Mutating a minibinder against a Flavobacteriaceae four helix bundle protein

The target was a four helix bundle protein from Flavobacteriaceae, with the sequence: MTFQSSSELNTAFYKKAVEIGSLSKVISDYLRADLSVLKSNGREDTNIYFSGDIIRQSDSLAPEIMKAAQEPFSEQKHKHAETLKWLTNGLFVNCRRLEKCNSDGREFMSILNRELKKFKKLQKTWMLTI

The starting design was an 83-residue minibinder: MLRRILSRLSGRFVRRLRRAIASSDEREFDRVYGKYKVYAYLLYMRFNSQPYSEEEREEFRRALRRFEREMERLRREFRRRRR

Backbone model:
């Protein structure tokens, strides 16, 4: 069995990055709205910043994959792969932080975490091809 | 099978929004509406992850559009009742 269409893998990896970006946005929009209502003491909930970080990190996944695809040399592809690893690790960290937030939207963090695990598997497979 | 899941989810969300409208509960309305956005996207992801026929894809898209229109109608109704 030739699993290998490098094209099929790249398409799956890129599509998953786009899905995570969109999922992160809808979850973070919910969390920001819900957490902002809890300001009885006039201070912002710190978890709002972690939800913003998730948007920024997830929005960078698909473009970084595209940049790697455009590089002709393995060394340059690996620089983009390192950036992707940093982004992915940051997303996992922020998922863990938000699992404990004071919003019923924390229930979505296990879902995002599960999708990030699928993304990480694709990322690992993709890294073997570059 | 996705149609059945979508039908159950839409029924649940519509009922909760109508209760929030009837009780003028803005926080509950906003919470339920926000959650609907997340779950609608999760259904979309689940649909895209499986090898459905083009007929099944179009059927799902039509059902999802109907659900989204109903949810938007309820949102407009709630806005009309606020001051």
């Amino acid at each position: 069995m030739t699993f290998q269409s490098s094209s099929e893998l790249n398409t799956a990896f890129y599509k998953k990055a786009v899905e995570i970006g969109s999922l992160s946005k809808v979850i973070s929009d919910y969390l920001r709205a819900d957490l902002s209502v809890l300001k009885s003491n006039g201070r912002e909930d710190t978890n709002i910043y972690f939800s913003g970080d998730i948007i920024r990190q997830s929005d960078s996944l698909a473009p970084e994959i595209m940049k790697a695809a455009q590089e002709p040399f393995s060394e340059q592809k690996h620089k983009h792969a390192e950036t992707l690893k940093w982004l992915t690790n940051g997303l996992f960290v922020n998922c863990r932080r938000l699992e404990k937030c004071n919003s019923d939207g924390r229930e979505f963090m296990s879902i995002l975490n599960r999708e990030l695990k699928k993304f990480k598997k694709l990322q690992k497979t993709w890294m073997l091809t570059i | 099978m996705l149609r059945r899941i979508l039908s159950r989810l839409s029924g649940r969300f519509v009922r909760r929004l109508r209760r929030a409208i009837a009780s003028s509960d803005e926080r509950e309305f906003d919470r339920v509406y926000g959650k609907y956005k997340v779950y609608a996207y999760l259904l979309y992801m689940r649909f895209n992850s499986q090898p459905y026929s083009e007929e099944e894809r179009e059927e799902f898209r039509r059902a999802l559009r109907r659900f989204e229109r109903e949810m938007e109608r309820l949102r407009r109704e709630f806005r009309r009742r606020r001051r």

All structures and binding effects described here were computed, and only experiments could confirm them.

The first mutant, K35V+Y41E, was predicted to be damaging relative to the starting design, which served as the initial reference. Both sites lay on the binder's second helix. K35 had rested against target Y30 and F108 and formed a salt bridge with D104; valine kept only the Y30 contact. E41 traded target L23 for V26 while staying on S22, and binder Y39 lost its hydrogen bond to target E107. The missing charge pair and a carboxylate beside nonpolar residues were both plausible costs.

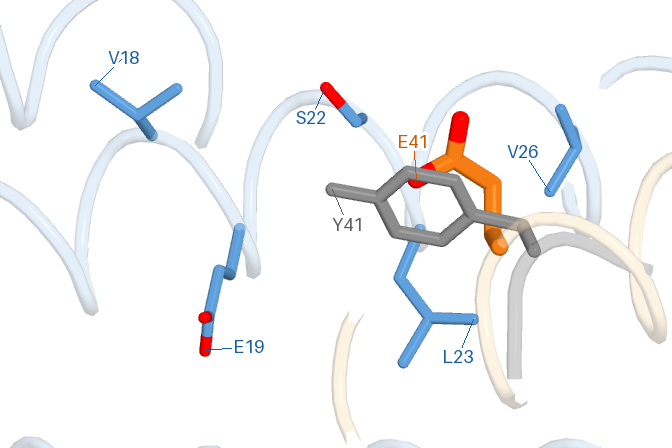
Y41E near target E19, S22, L23 and V26, with the old side chain in gray, the new one in orange and target residues in blue. Only one of the repeated predictions is pictured each time, with dashes for its possible hydrogen bonds; the text counts only contacts that most of the models share.

G34M+L42A was predicted to be tolerated, and the reference stayed as it was. Binder G34 had only grazed target Y30, whereas methionine lay against D29, Y30 and A33. Shortening L42 to alanine gave up target L23 but kept I111, while binder Y41 picked up target E19. Packing gained at one site may have offset packing lost at the other.

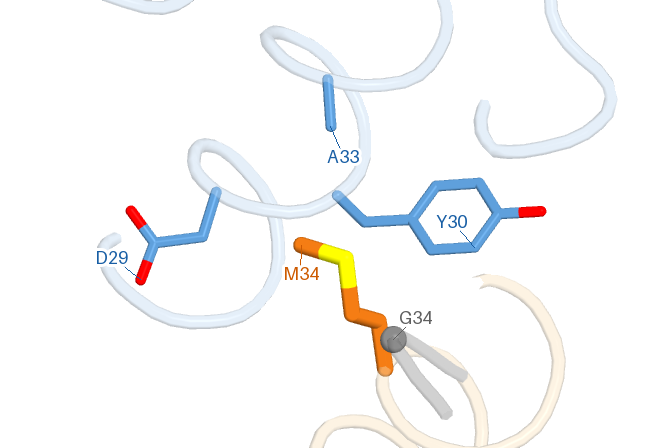
G34M with target D29, Y30 and A33.

R27M+K35Q was predicted to destabilize the complex severely. Binder R27 had touched target V37, and K35 had paired with target D104 while lying against Y30 and F108. The mutant could not be placed reliably on the target, so its contacts were unknown. Removing two positive charges, one of them in a salt bridge, was a possible cause.

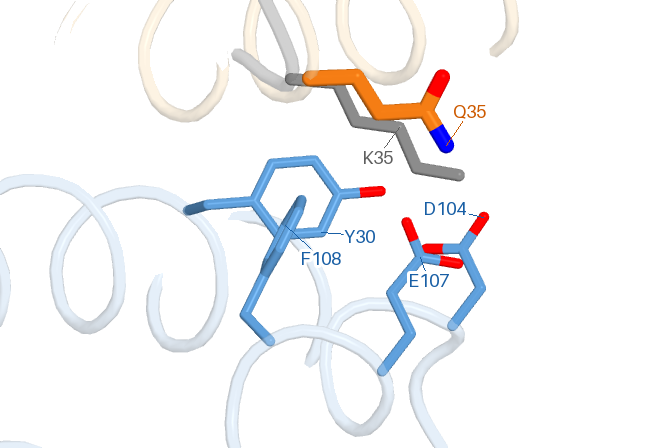
K35Q, overlaid on the reference pose, with target Y30, D104, E107 and F108.

For Y41F+M45H, the predicted effect was damaging. F41 kept target S22 and L23 and added V26. Binder M45, however, had spanned target E19, L23 and E115, and histidine barely reached E19. Nearby packing also shifted, with binder V38 exchanging target I27 for Y30 and binder R31 and K35 losing target Y30 and F108, respectively. The loss of nonpolar coverage at position 45 seemed the likelier cause, although it was not tested alone.

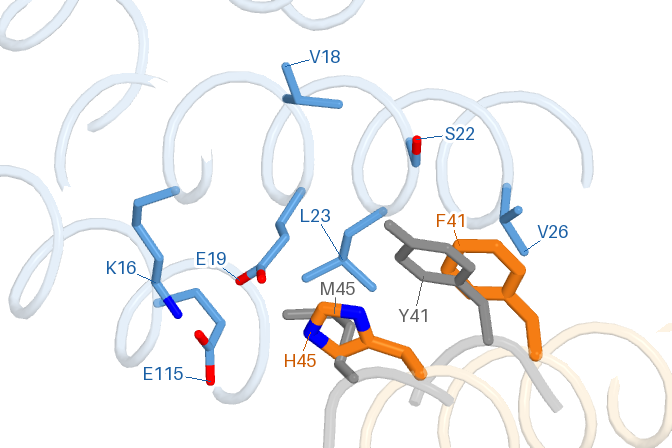
Y41F+M45H with target E19, S22, L23, V26 and E115.

Y41V+L42I was predicted to be advantageous and became the reference. Although smaller than tyrosine, V41 retained target S22 and L23 and gained V26. I42 kept target I111 but lost leucine's contact with L23. A compact, branched hydrophobe may have fitted this stretch of target helix better than an aromatic ring, though the benefit could not be assigned to either mutation.

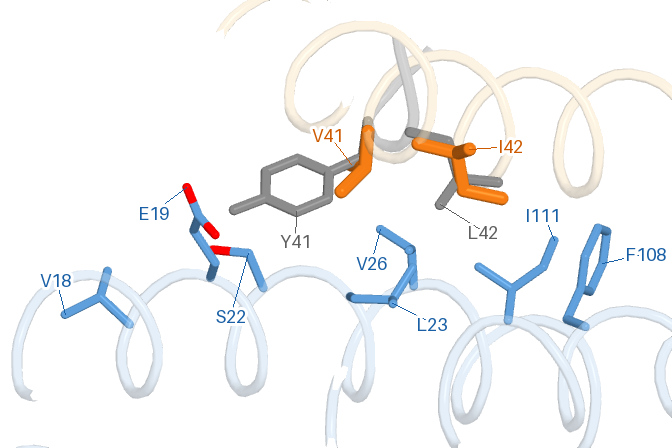
Y41V+L42I with target S22, L23, V26, F108 and I111.

K37Q+S49D left the predicted stability about the same and was not kept. Lysine and glutamine at binder position 37 both made only glancing contact with target V26. S49 had no steady partner, whereas aspartate formed salt bridges with target K16 and K118. It also lay near target E19 and E115, whose repulsion may have cancelled the attraction.

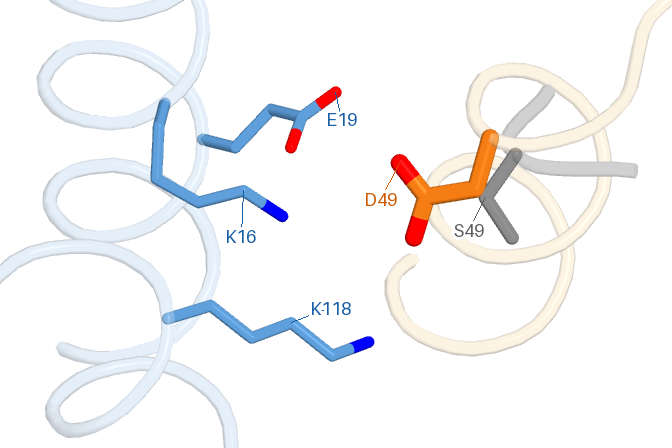
S49D with target K16, E19 and K118.

R31Y+K35I was predicted to be highly damaging. Binder R31 and K35, one helical turn apart, had each lain against target Y30 and paired with D104. Tyrosine hardly touched Y30, isoleucine kept Y30 but lost F108, and neither could supply a positive charge. Binder R27 also left target V37, and the hydrogen bond from binder Y39 to target E107 disappeared. Hydrophobic bulk was apparently a poor substitute for long basic side chains here.

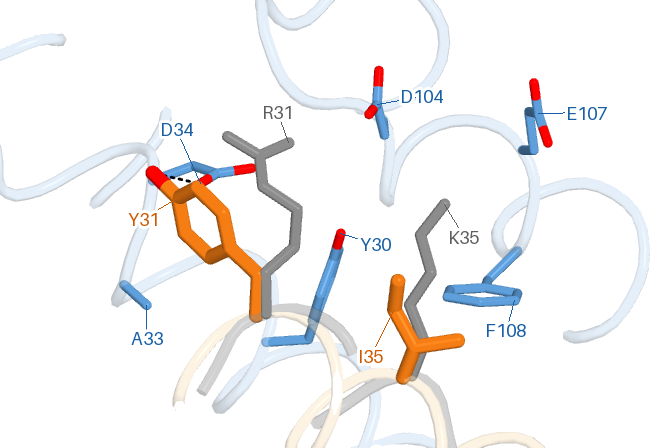
R31Y+K35I with target Y30, D34, D104 and F108.

With K35R+V41I, the prediction was that the mutations would be tolerated without gain, so the reference stood. Arginine preserved lysine's contacts with target Y30, F108 and D104 and added a salt bridge to E107, while I41 touched the same target residues as valine. Binder Y39 lost its hydrogen bond to target E107, and binder R27 lost target V37. Both mutated sites seemed to accept a larger side chain of similar chemistry.

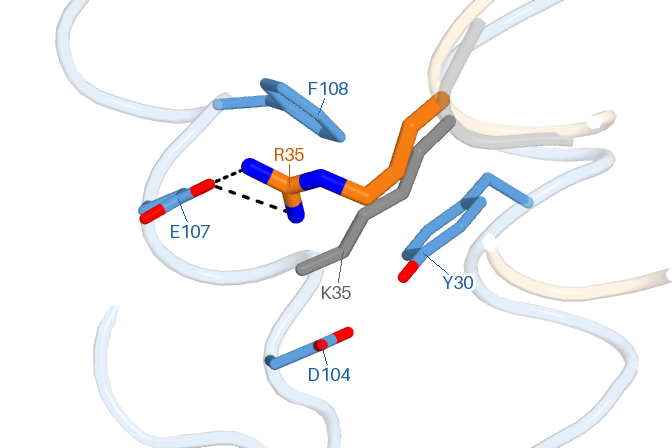
K35R with target Y30, D104, E107 and F108.

Y39K+M45I was predicted to be roughly neutral and was not carried forward. Binder Y39 had hydrogen bonded to target E107 and leaned on F108, but lysine merely brushed F108. I45 held target E19 and L23 while giving up methionine's contact with E115. The tyrosine's hydrogen bond therefore appeared dispensable, at least alongside I45.

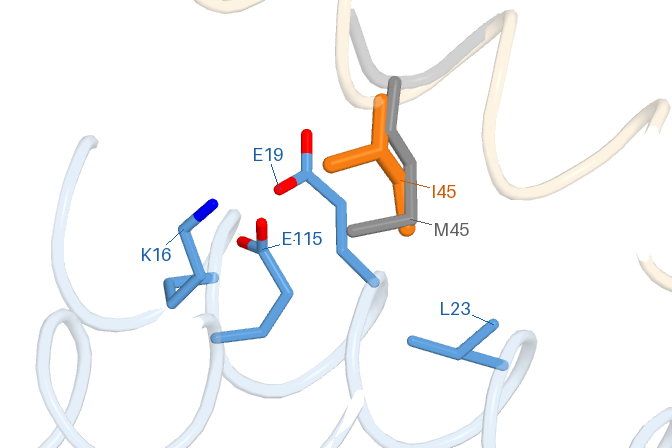
M45I with target K16, E19, L23 and E115.

For R31A+M45K, a large destabilization was predicted, and no dependable bound arrangement emerged. Alanine removed the side chain that had joined binder position 31 to target Y30 and D104. Lysine put a charge where methionine had covered target L23, between E19 and E115. Either mutation could have been responsible, and there were no trustworthy new contacts to distinguish them.

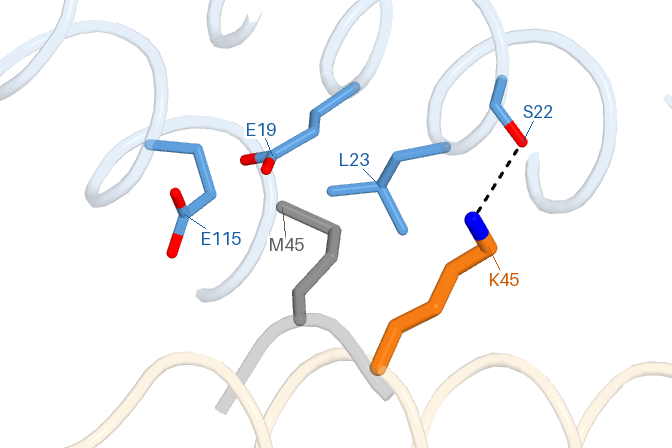
M45K with target E19, S22, L23 and E115.

L2W+S49D was predicted to stabilize the complex, and both mutations entered the reference. Position 2, on the binder's first helix, had no lasting target contact as either leucine or tryptophan. D49 again bridged target K16 and K118, which serine had not, and this time only E115 was a nearby like charge. Binder K35 lost its contact with target F108. The salt bridges offered the most visible explanation, but S49D had brought no gain alongside K37Q, so an indirect contribution from W2 remained possible.

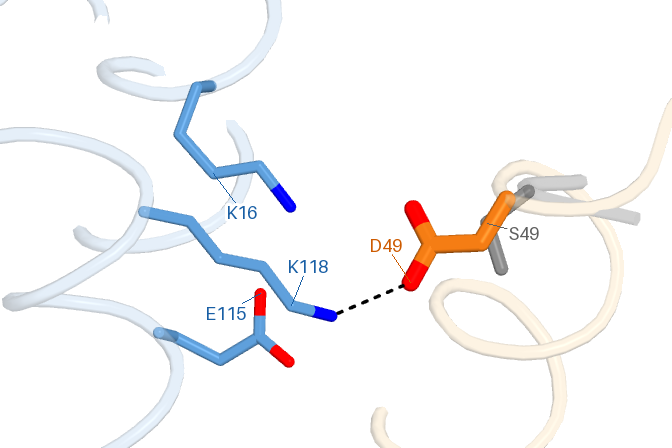
S49D with target K16, E115 and K118.

The triple mutant M45I+R46K+A63K was predicted to be advantageous and was adopted as the reference. I45 again kept target E19 and L23 and lost E115. Binder R46 had lacked a steady partner, and lysine there came near the like charge of target R114. Position 63, on the binder's third helix, made no regular target contact before or after. These contacts did not explain the improvement.

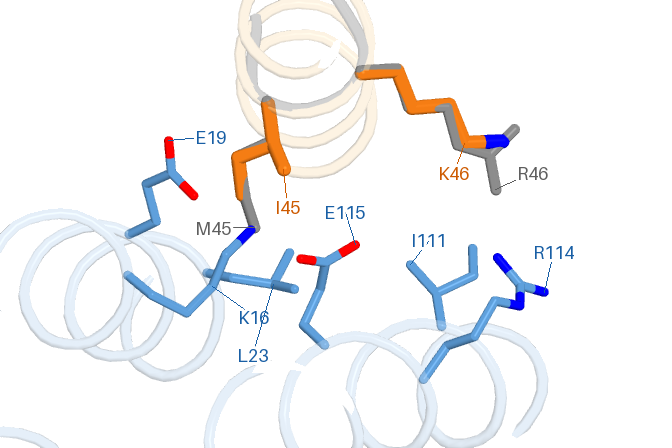
M45I+R46K with target E19, L23, R114 and E115.

V38M+I45T was predicted to be strongly damaging. Binder V38 had sat against target V26, I27 and F108, and methionine kept these and added Y30. T45 stayed on target E19 but exchanged L23 for E115. Binder I42 gained target F108, while binder Y39 lost its hydrogen bond to target E107. Despite the added contacts, the longer methionine may have crowded a site suited to valine, and the polar threonine no longer covered L23.

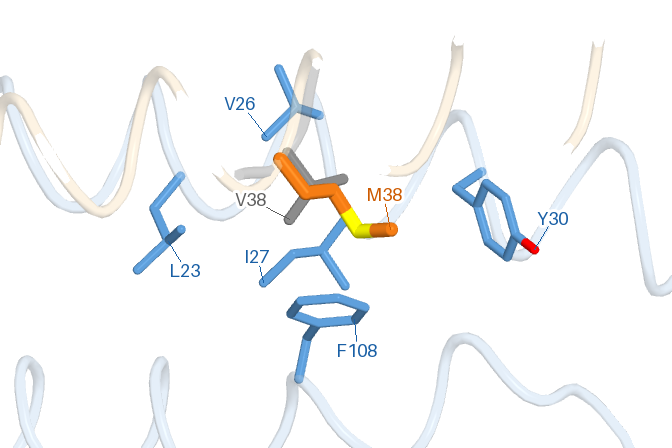
V38M with target L23, V26, I27, Y30 and F108.

I45T+N48Q was predicted to destabilize the complex. Binder N48 had scarcely touched target K15 and E19, whereas glutamine lay against K15 and made a backbone hydrogen bond with it. Binder K35 also gained a salt bridge to target E107. These polar gains apparently failed to compensate for T45, which again left target L23 for E115. The penalty was smaller than for V38M+I45T, suggesting that M38 had carried its own cost or that Q48 gave some relief.

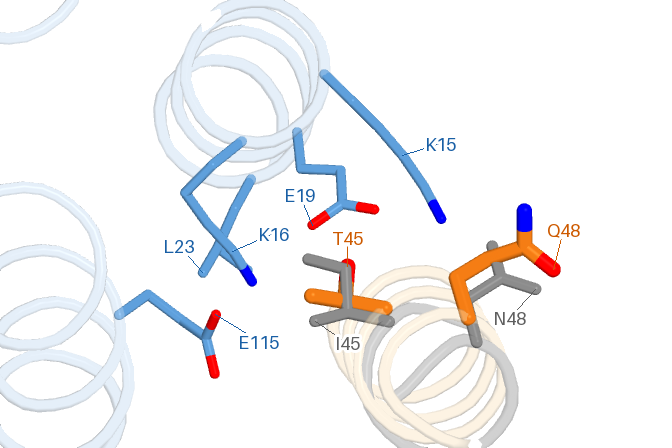
I45T+N48Q with target K15, E19, L23 and E115.

R27P+V38H+Y39F was predicted to be severely damaging, and its position on the target was too uncertain to assign contacts. Proline could have distorted the second helix where binder R27 had met target V37. Histidine brought a polar ring to the nonpolar site formed by target V26, I27 and F108. Phenylalanine lacked the hydroxyl that had bonded to target E107, probably the smallest cost, since tolerated mutants had also lost that bond.

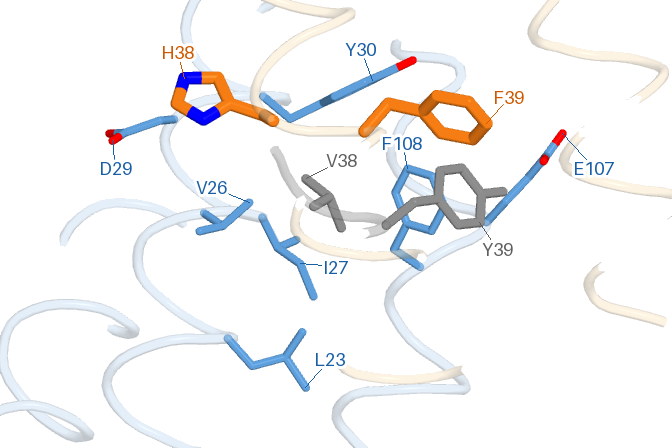
V38H+Y39F with target V26, I27, Y30, E107 and F108.

For R27I+I45R+N48R, the complex was predicted to be greatly destabilized. Isoleucine at binder position 27 kept the contact with target V37. R45 stayed on target E19 and hydrogen bonded to S22 but lost L23, while R48 turned a marginal contact with E19 into a salt bridge. Binder K35 gained packing against target D104 and a salt bridge to E107. However, binder R31 lost its bridge to target D104, and binder V41 came away from target S22 and L23. The bulky arginines may have made their polar contacts at the expense of the helix's overall fit.

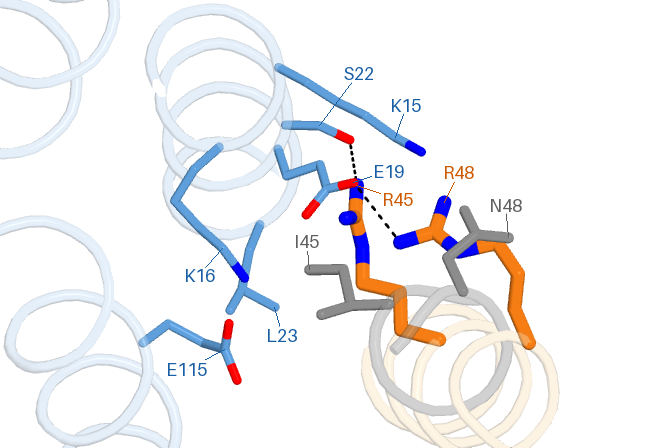
I45R+N48R with target K15, E19, S22, L23 and E115.

The best design carried L2W+Y41V+L42I+M45I+R46K+S49D+A63K and was predicted to form a far more stable complex than the starting design, with a confidently modelled interface. Its sequence was: MWRRILSRLSGRFVRRLRRAIASSDEREFDRVYGKYKVYAVILYIKFNDQPYSEEEREEFRRKLRRFEREMERLRREFRRRRR

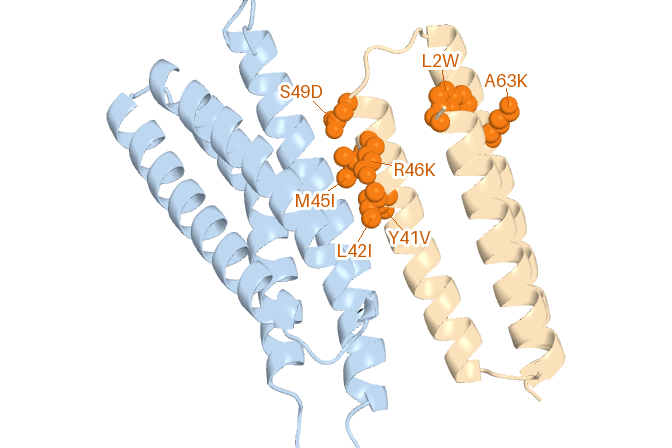
The whole final complex, with the target in pale blue, the binder in pale orange and the side chains that differ from the start as orange spheres.

The predictions favored a binder that presented one helix with a nonpolar middle and charged flanks. In the middle, compact branched side chains suited the target: binder V38 against target V26, I27 and F108, V41 against S22, L23 and V26, I42 against I111, and I45 against E19 and L23. Methionine also served at position 45. On one flank, long basic residues at binder positions 31 and 35 covered target Y30 and paired with D104, with R31 also reaching target D34 in the final model. On the other, binder D49 bridged target K16 and K118, although nearby glutamates may have limited its value. Binder positions 39 and 42 appeared more forgiving.

The predictions disfavored mutants that removed the positive charge at binder position 31 or 35, enlarged position 38, made position 41 acidic, or put a polar or charged residue at position 45. Because mutations always came in combination, these preferences were inferences. The most often repeated pattern was at position 45, where every modelled loss of contact with target L23 accompanied weaker predicted binding, even when new hydrogen bonds or salt bridges formed nearby.